# Designing a minibinder for a head-tail joining protein

The target is the head-tail joining protein of Candidatus Desulfatibia profunda.

Target sequence: MTFSSQLTTDLAVFFNTDEFAETVIYTATGGIAASITAIVTREGEGQEPYVRGIFTATALVLVKKSEVATPRHGDIYAFDSQTWEHDPGRGVVYEDAQLYEVALRRVD

Starting binder: DEELEEQAEIYGEIFSKIARNRDFDDIFERIRTNFSPERLRELSAILEKYRDNSRLRRAYRKLQRVIDAVLQ

Computed backbone of the complex, before any changes:
Amino acid sequence: MTFSSQLTTDLAVFFNTDEFAETVIYTATGGIAASITAIVTREGEGQEPYVRGIFTATALVLVKKSEVATPRHGDIYAFDSQTWEHDPGRGVVYEDAQLYEVALRRVD
Amino acid sequence: DEELEEQAEIYGEIFSKIARNRDFDDIFERIRTNFSPERLRELSAILEKYRDNSRLRRAYRKLQRVIDAVLQ
């Protein structure tokens, strides 16, 4: 068994929308909307430090590289009946061999 | 060795998000439903690599308590 075969099987469990993940509609910059699965962490409006007295809803999405190959500014994520964009200031906050974690901010 | 470290990092990140996003009872039910006792022992060994990691320690403690409860 290759080292990535076991991990791939476990990823299918973790990214099962009946268990830990959610369906998110991902649109790569200049691309077509596609349904992906993501583990979403919602940070909320009141959890950011006060900088200018403006609160913006933020979230993090943990996604598979097989579904989000090249995360970049301009990418759009849809969930919670809202539109979220790849945060230009934070962007990709974590990466490993299988996953990206991308910081998002809500588009009002 | 490098494979184990890479796997542990990937699982650590997933587990930290699960622990942050869900309460004990929800995690318990989903873990019990999806993983055999043998697999849970393997995952517990992976989690041990994060016992002293300051960023992940709270997530480690929560998930380890869940796994222990399931394996009881």
């Amino acid at each position: 068994m290759t080292f990535s075969s076991q991990l791939t099987t476990d990823l299918a469990v973790f990214f099962n929308t009946d268990e830990f993940a959610e369906t998110v509609i991902y649109t790569a910059t200049g691309g077509i909307a596609a349904s992906i699965t993501a583990i979403v962490t919602r940070e909320g409006e009141g959890q950011e430090p006060y900088v200018r007295g403006i609160f913006t809803a933020t979230a993090l999405v943990l996604v598979k590289k097989s579904e989000v190959a090249t995360p970049r500014h301009g990418d759009i994520y849809a969930f919670d009946s809202q539109t979220w964009e790849h945060d230009p200031g934070r962007g990709v906050v974590y990466e490993d061999a299988q996953l990206y974690e991308v910081a998002l901010r809500r588009v009002d | 060795d490098e494979e184990l470290e890479e796997q542990a990092e990937i699982y650590g990140e997933i587990f930290s998000k699960i622990a942050r996003n869900r309460d004990f009872d929800d995690i318990f039910e989903r873990i019990r439903t999806n993983f055999s006792p043998e697999r849970l022992r393997e995952l517990s060994a992976i989690l041990e690599k994060y016992r002293d990691n300051s960023r992940l320690r709270r997530a480690y403690r929560k998930l380890q308590r869940v796994i222990d409860a399931v394996l009881q």

Every structure and every shift in binding described here is a computed prediction, unconfirmed by experiment.

## The binder's first helix

The first trial edits the binder with isoleucine in place of Glu9, serine in place of Glu13 and threonine in place of Asn34. Glu9 grazes the target's Tyr94, Glu13 rests on it near the like-charged Glu101, and Asn34 touches Val13 and hydrogen-bonds to Glu19. Would this variant bind less well than the starting design?

Result: Yes, less well, by prediction. No reliable pose emerges, and the blame cannot be divided among the edits.

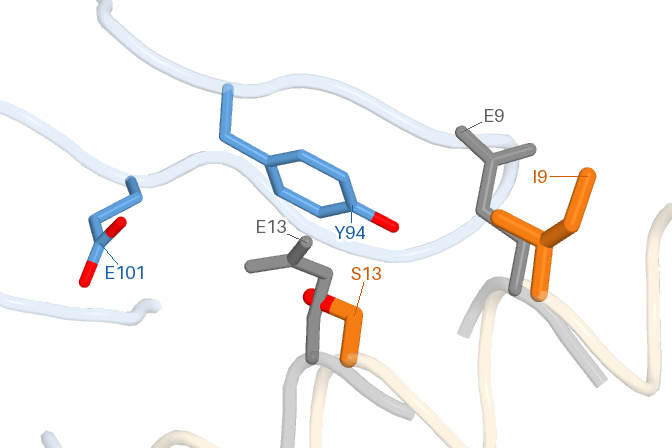
Serine in place of Glu13 and isoleucine in place of Glu9, near the target's Tyr94 and Glu101, with old side chains gray, new ones orange and target residues blue. Each close-up shows one of several predicted models, with close polar atoms joined by dashes; the text follows the consensus of the predictions, so the two can differ.

The binder's Ile14 lies against the target's Phe14 and Leu99. What does glutamate in place of Ile14 do to engagement?

Result: Predicted engagement is far weaker, with no convincing pose. Burying a charge among hydrophobic side chains probably costs too much.

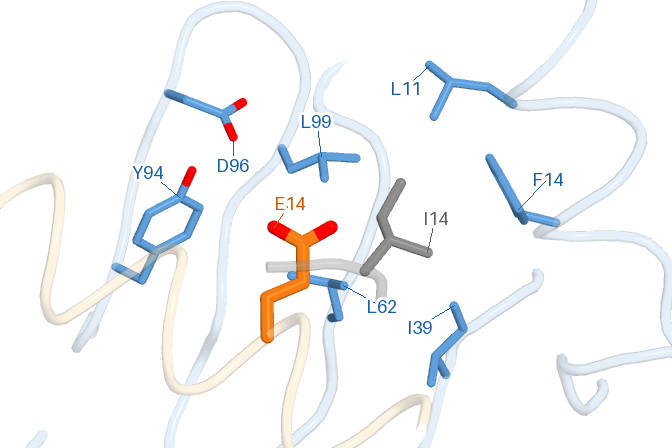
Glutamate in place of Ile14, overlaid on the earlier pose, by the target's Phe14 and Leu99.

## Around the target's Glu19 and Asp10

The binder's Thr33, in helix 2, has no lasting contact with the target. On a budget that covers only improvements, does lysine in place of Thr33 qualify?

Result: It qualifies; predicted binding goes up. Lys33 forms a salt bridge with the target's Glu19, a likely source of the gain. This becomes the best design so far, and each edit is always made on whichever design holds that place.

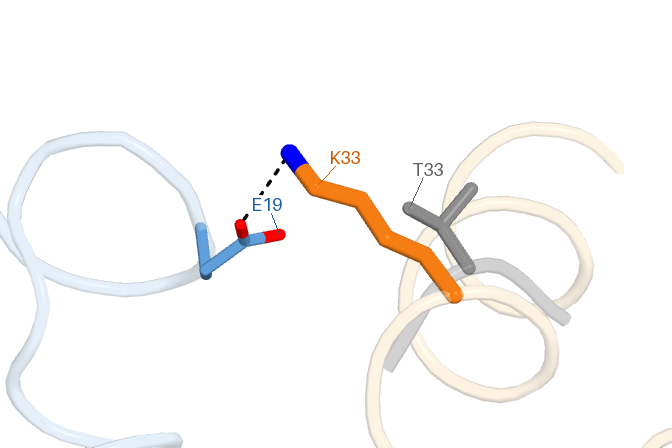
Lysine in place of Thr33, beside the target's Glu19.

The binder's Arg20 touches the target's Thr41, while Arg30 meets Phe20, pairs with Glu19 and hydrogen-bonds to the backbone of Asp18 and Glu19. Is the interaction reinforced by phenylalanine in place of Arg20 and histidine in place of Arg30?

Result: No, it is predicted to be severely undermined, leaving the pose uncertain. Histidine lacks arginine's reach and is usually uncharged, but either edit could be responsible.

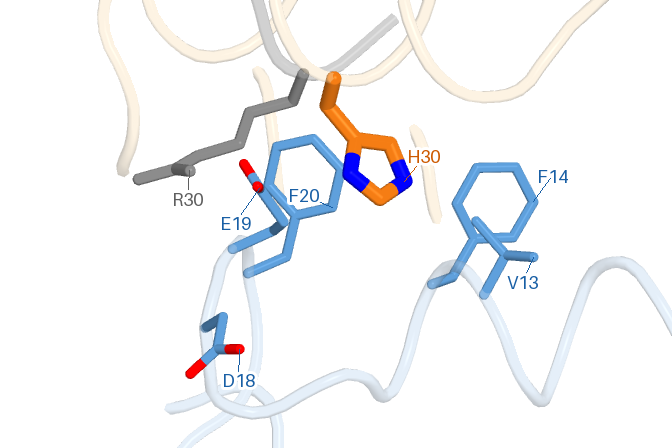
Histidine in place of Arg30, near the target's Asp18, Glu19 and Phe20.

The binder's Gln7 touches the target's Phe3. Would leucine in place of Gln7 bind less well than the best design so far?

Result: No, about as well in the model. Leucine keeps Phe3 and adds the target's Leu7, apparently without net benefit, so glutamine stays.

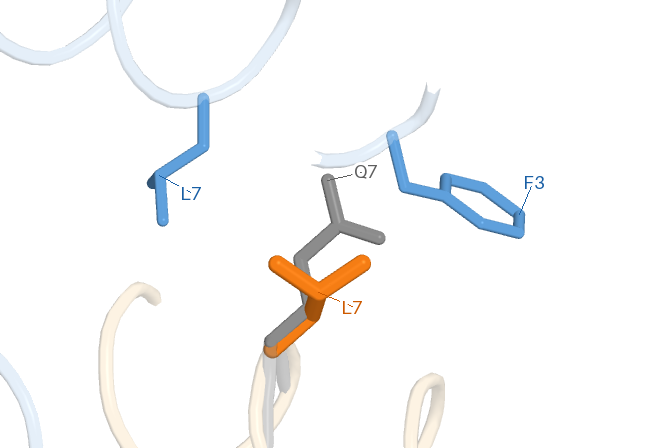
Leucine in place of Gln7, with the target's Phe3 and Leu7.

The binder's Leu43, in helix 3, just brushes the target's Asp10. What follows from tyrosine in place of Leu43?

Result: Engagement is predicted to weaken, although tyrosine hydrogen-bonds to Asp10. The contacts do not explain the loss.

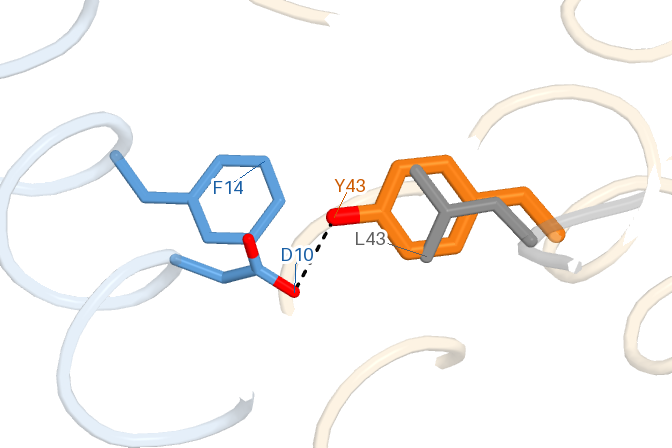
Tyrosine in place of Leu43, near the target's Asp10 and Phe14.

The binder's Phe15 sits against the target's Phe14, and Arg39 touches Gln6 and forms a salt bridge with Asp10. Do lysine in place of Phe15 and glutamine in place of Arg39 merit a budget reserved for gains?

Result: They don't; predicted binding drops sharply, and no dependable pose is found. Losing the aromatic contact, the charge pair or both could account for it.

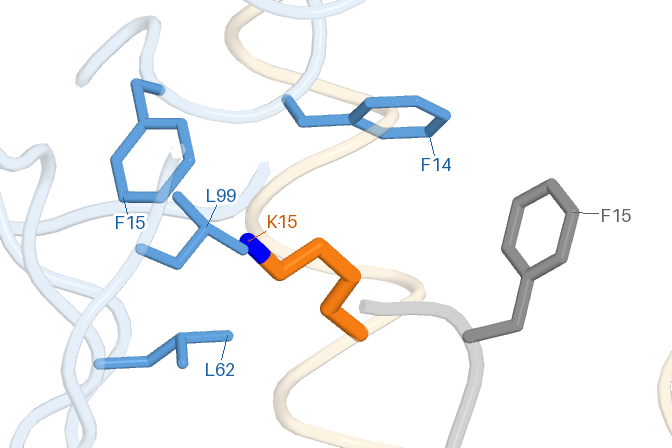
Lysine in place of Phe15, overlaid on the earlier pose, near the target's Phe14 and Phe15.

## The target's Glu101 and the neighboring hydrophobic patch

The binder's Glu13 lies on the target's Leu62 and Tyr94, close to Glu101. Its Lys17 pairs with Glu101, and Lys62 makes no regular contact. Is the interaction reinforced by lysine in place of Glu13, arginine in place of Lys17 and isoleucine in place of Lys62?

Result: Yes, the model has it reinforced, and all three edits carry forward. Lys13 keeps the packing and joins Arg17 in pairing with Glu101. Ile62 stays clear of the target, and the binder's Arg22 loses a hydrogen bond to the target's Phe20 backbone. Turning repulsion into attraction plausibly helps, though no edit is tested alone.

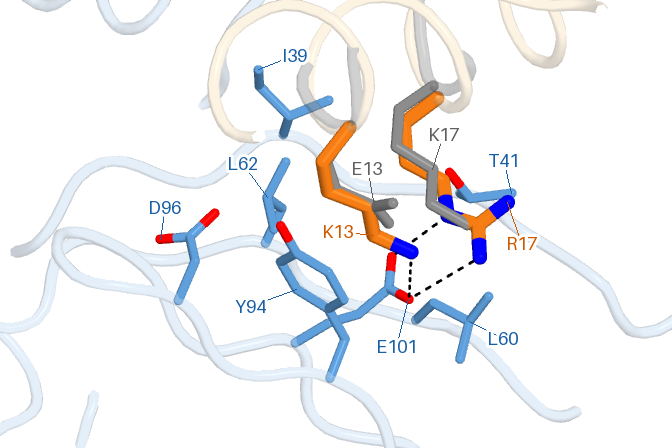
Lysine in place of Glu13 and arginine in place of Lys17, by the target's Leu62, Tyr94 and Glu101.

The binder's Ile14 meets the target's Phe14 and Leu99, while Ile31 skims Phe14 and Phe20. Would valine in place of both Ile14 and Ile31 bind less well?

Result: Yes, less well, as computed. Val14 no longer reaches Leu99, and Val31 has no stable contact. The smaller side chains probably leave the patch underfilled.

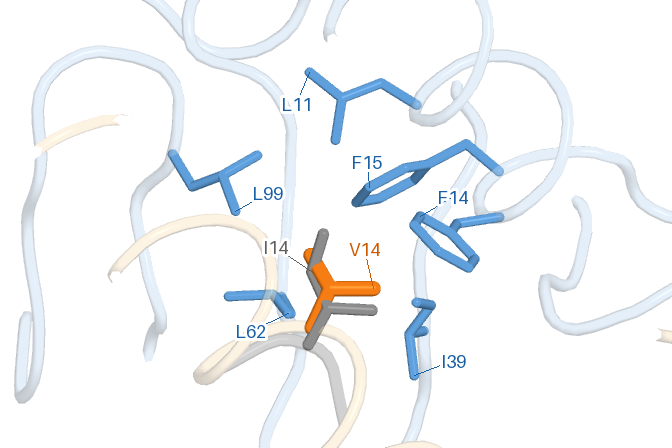
Valine in place of Ile14, near the target's Phe14 and Leu99.

The binder's Glu3 touches the target's Phe3, and Lys13 and Arg17 pair with Glu101. What happens with isoleucine in place of both Glu3 and Lys13, plus tryptophan in place of Arg17?

Result: Modelled engagement is much weaker. Ile3 loses Phe3, Ile13 keeps Leu62 and Tyr94, and Trp17 spreads over the target's Ile39, Thr41, Leu60, Val61, Leu62 and Glu101. That broad contact seemingly cannot make up for leaving Glu101 without its positive partners.

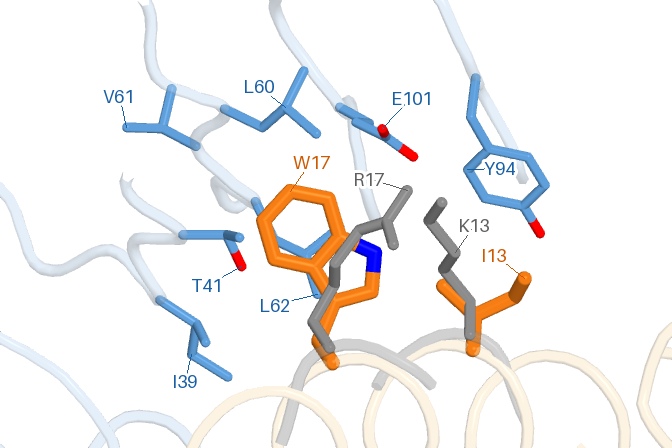
Tryptophan in place of Arg17 and isoleucine in place of Lys13, by the target's Leu62, Tyr94 and Glu101.

The binder's Ile10 nestles against the target's Leu7, Asp96 and Gln98, and Phe35 covers Asp10, Val13 and Phe14. If only improvements are funded, do aspartate in place of Ile10 and leucine in place of Phe35 qualify?

Result: They don't; predicted binding falls steeply, without a credible pose. Aspartate would put a negative charge beside the target's Leu7 and Asp96, and leucine offers less surface than phenylalanine. Either may hurt.

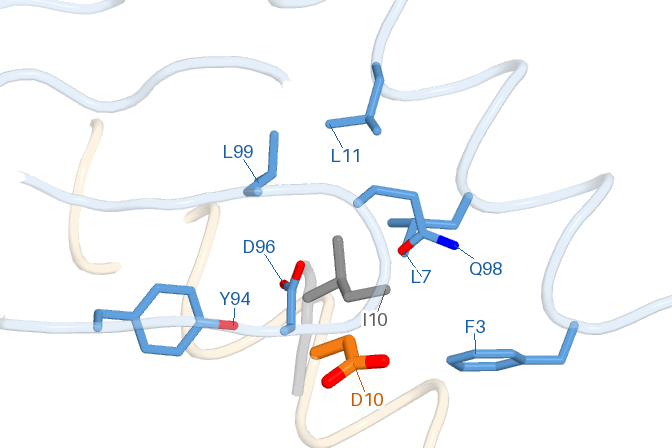
Aspartate in place of Ile10, near the target's Leu7, Asp96 and Gln98.

## The target's Tyr94 and Glu19 flanks

Neither Asp25 nor Leu56 of the binder holds a contact with the target. Are glutamate in place of Asp25 and phenylalanine in place of Leu56 likely to reinforce the interaction?

Result: Yes, reinforcement is predicted, and both edits are kept. Phe56 and the neighboring Arg55 now touch the target's Tyr94, while Glu25 stays out of contact. The binder's Ile10 gains Leu99 and its Glu6 loses Ala97. The aromatic contact is the likelier cause, though it is not isolated.

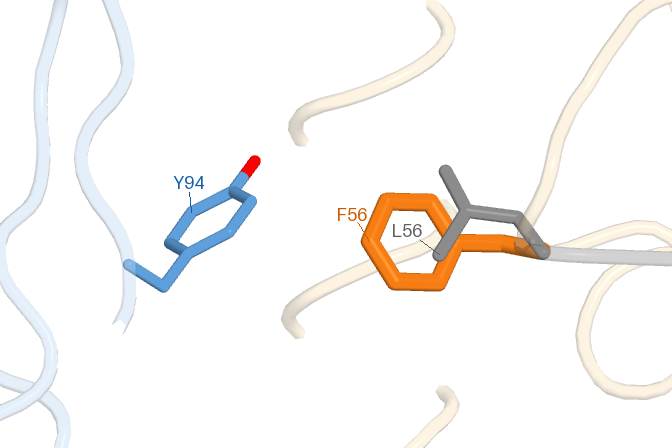
Phenylalanine in place of Leu56, beside the target's Tyr94.

The binder's Gln7 now touches the target's Phe3 and Leu7 and hydrogen-bonds to Ser4. Its Arg30 meets Phe20, pairs with Glu19 and bonds to the Asp18 backbone. Would leucine in place of Gln7 with lysine in place of Arg30 bind less well?

Result: No, about as well by prediction, and neither edit is adopted. The new residues keep the packing but lose those polar links, and the binder's Ile10 slips off Leu99. Arg30's salt bridge may be dispensable here, perhaps because Lys33 also serves Glu19.

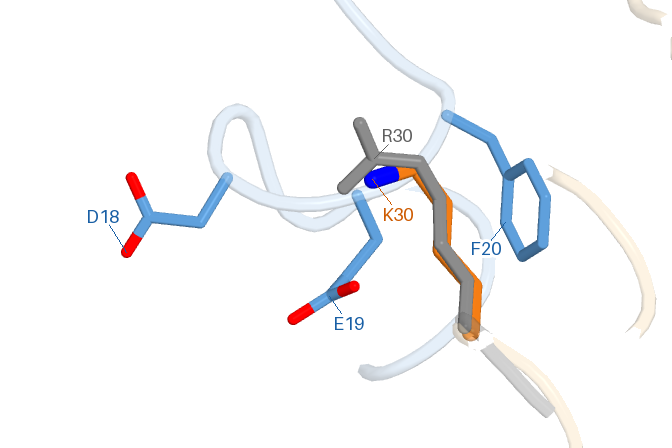
Lysine in place of Arg30, by the target's Asp18, Glu19 and Phe20.

The binder's Arg17 pairs with the target's Glu101, and Phe56 leans on Tyr94. How does engagement respond to asparagine in place of Arg17 and tyrosine in place of Phe56?

Result: It is expected to weaken. Asn17 touches Leu62 and offers Glu101 only a neutral hydrogen bond, while Tyr56 scarcely reaches Tyr94. The binder's Arg55 also loses Tyr94, Ile10 loses Leu99, and Arg30 loses its bond to Asp18. Both the missing charge and the looser packing may contribute.

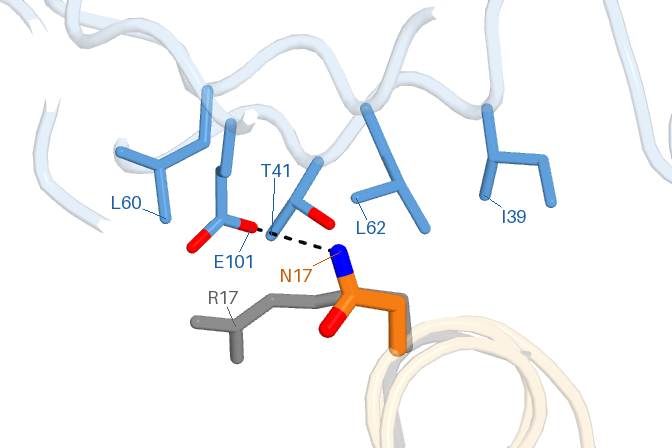
Asparagine in place of Arg17, near the target's Leu62 and Glu101.

The binder's Arg22 touches the target's Phe20 and hydrogen-bonds to the Glu19 backbone, while Glu29 has no persistent contact. With money only for better binders, do phenylalanine in place of Arg22 and arginine in place of Glu29 qualify?

Result: They qualify; computed binding rises, and both carry forward. Phe22 keeps Phe20 without the hydrogen bond, Arg29 stays out of contact, and the binder's Arg30 loses its bond to Asp18. Aromatic packing or less negative charge near this acidic loop might help, but the contacts do not settle it.

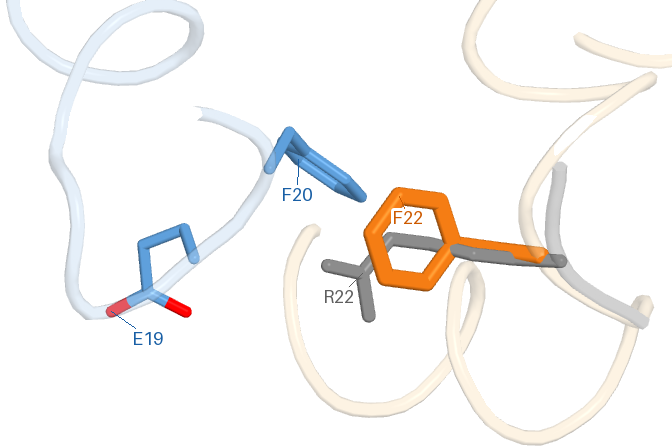
Phenylalanine in place of Arg22, with the target's Glu19 and Phe20.

## Around the target's Phe14

The binder's Glu6 grazes the target's Ala97, and Phe35 covers Asp10, Val13 and Phe14. Do glutamine in place of Glu6 and tyrosine in place of Phe35 reinforce the interaction?

Result: No, they are predicted to undermine it. Gln6 still only grazes Ala97, while Tyr35 hydrogen-bonds to Asp10 but leaves Phe14. The binder's Phe15 gains Phe14, Ile18 loses it, and Arg39 loses the target's Gln6. The new hydroxyl may disturb the hydrophobic packing.

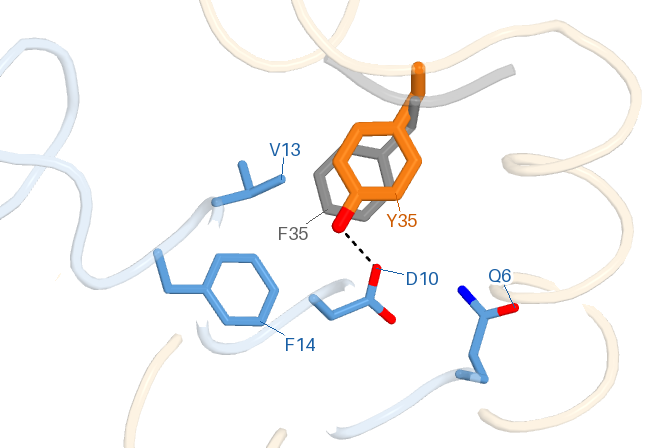
Tyrosine in place of Phe35, near the target's Asp10, Val13 and Phe14.

The binder's Ile18 rests on the target's Phe14 and Phe20. Would arginine in place of Ile18 bind less well than the best design so far?

Result: Yes, far less well by prediction, with no trustworthy pose. A long, charged side chain probably fits poorly against these rings.

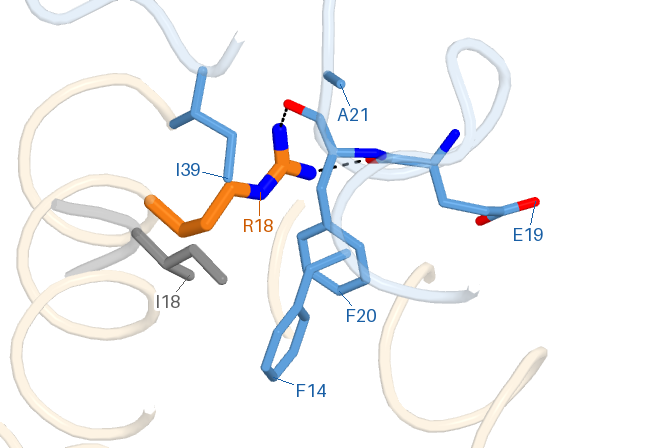
Arginine in place of Ile18, near the target's Phe14 and Phe20.

## What this target wants

The best design overall carries Lys13, Arg17, Phe22, Glu25, Arg29, Lys33, Phe56 and Ile62. It has a confidently modelled interface and is predicted to bind far better than the start.

Final binder: DEELEEQAEIYGKIFSRIARNFDFEDIFRRIRKNFSPERLRELSAILEKYRDNSRFRRAYRILQRVIDAVLQ

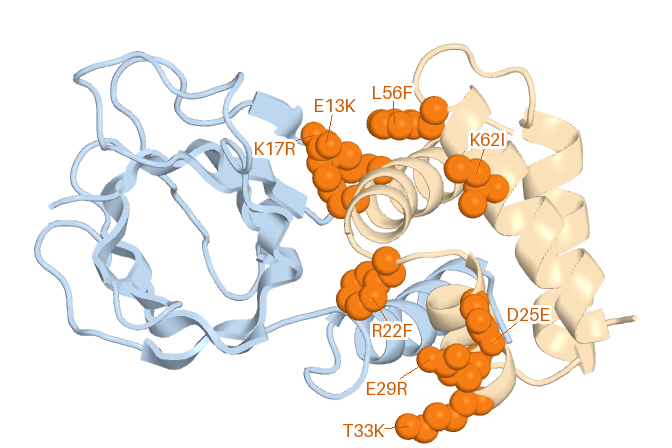
The final complex, with the target pale blue, the binder pale orange and side chains that differ from the start as orange spheres.

The predictions favor a hydrophobic center, with the binder's Ile10, Tyr11, Ile14, Ile18 and Phe35 covering the target's Leu7, Phe14, Phe20 and Leu99. At the edges they favor phenylalanine at binder positions 22 and 56, against the target's Phe20 and Tyr94, although each arrives with another edit.

Around that center they favor positive side chains facing the target's acids: Lys13 and Arg17 for Glu101, Lys33 with Arg30 for Glu19, and Arg39 for Asp10. The binder's Asn21 and Asn34 add hydrogen bonds to the target's Thr41 and Glu19.

They disfavor charge at binder positions 14 and 18 and, less certainly, at 10 and 15. Variants that shrink the central side chains, strip positive charge from around the target's Glu101, or offer its Asp10 a new tyrosine from position 35 or 43 are also predicted to fare worse, even when they add contacts.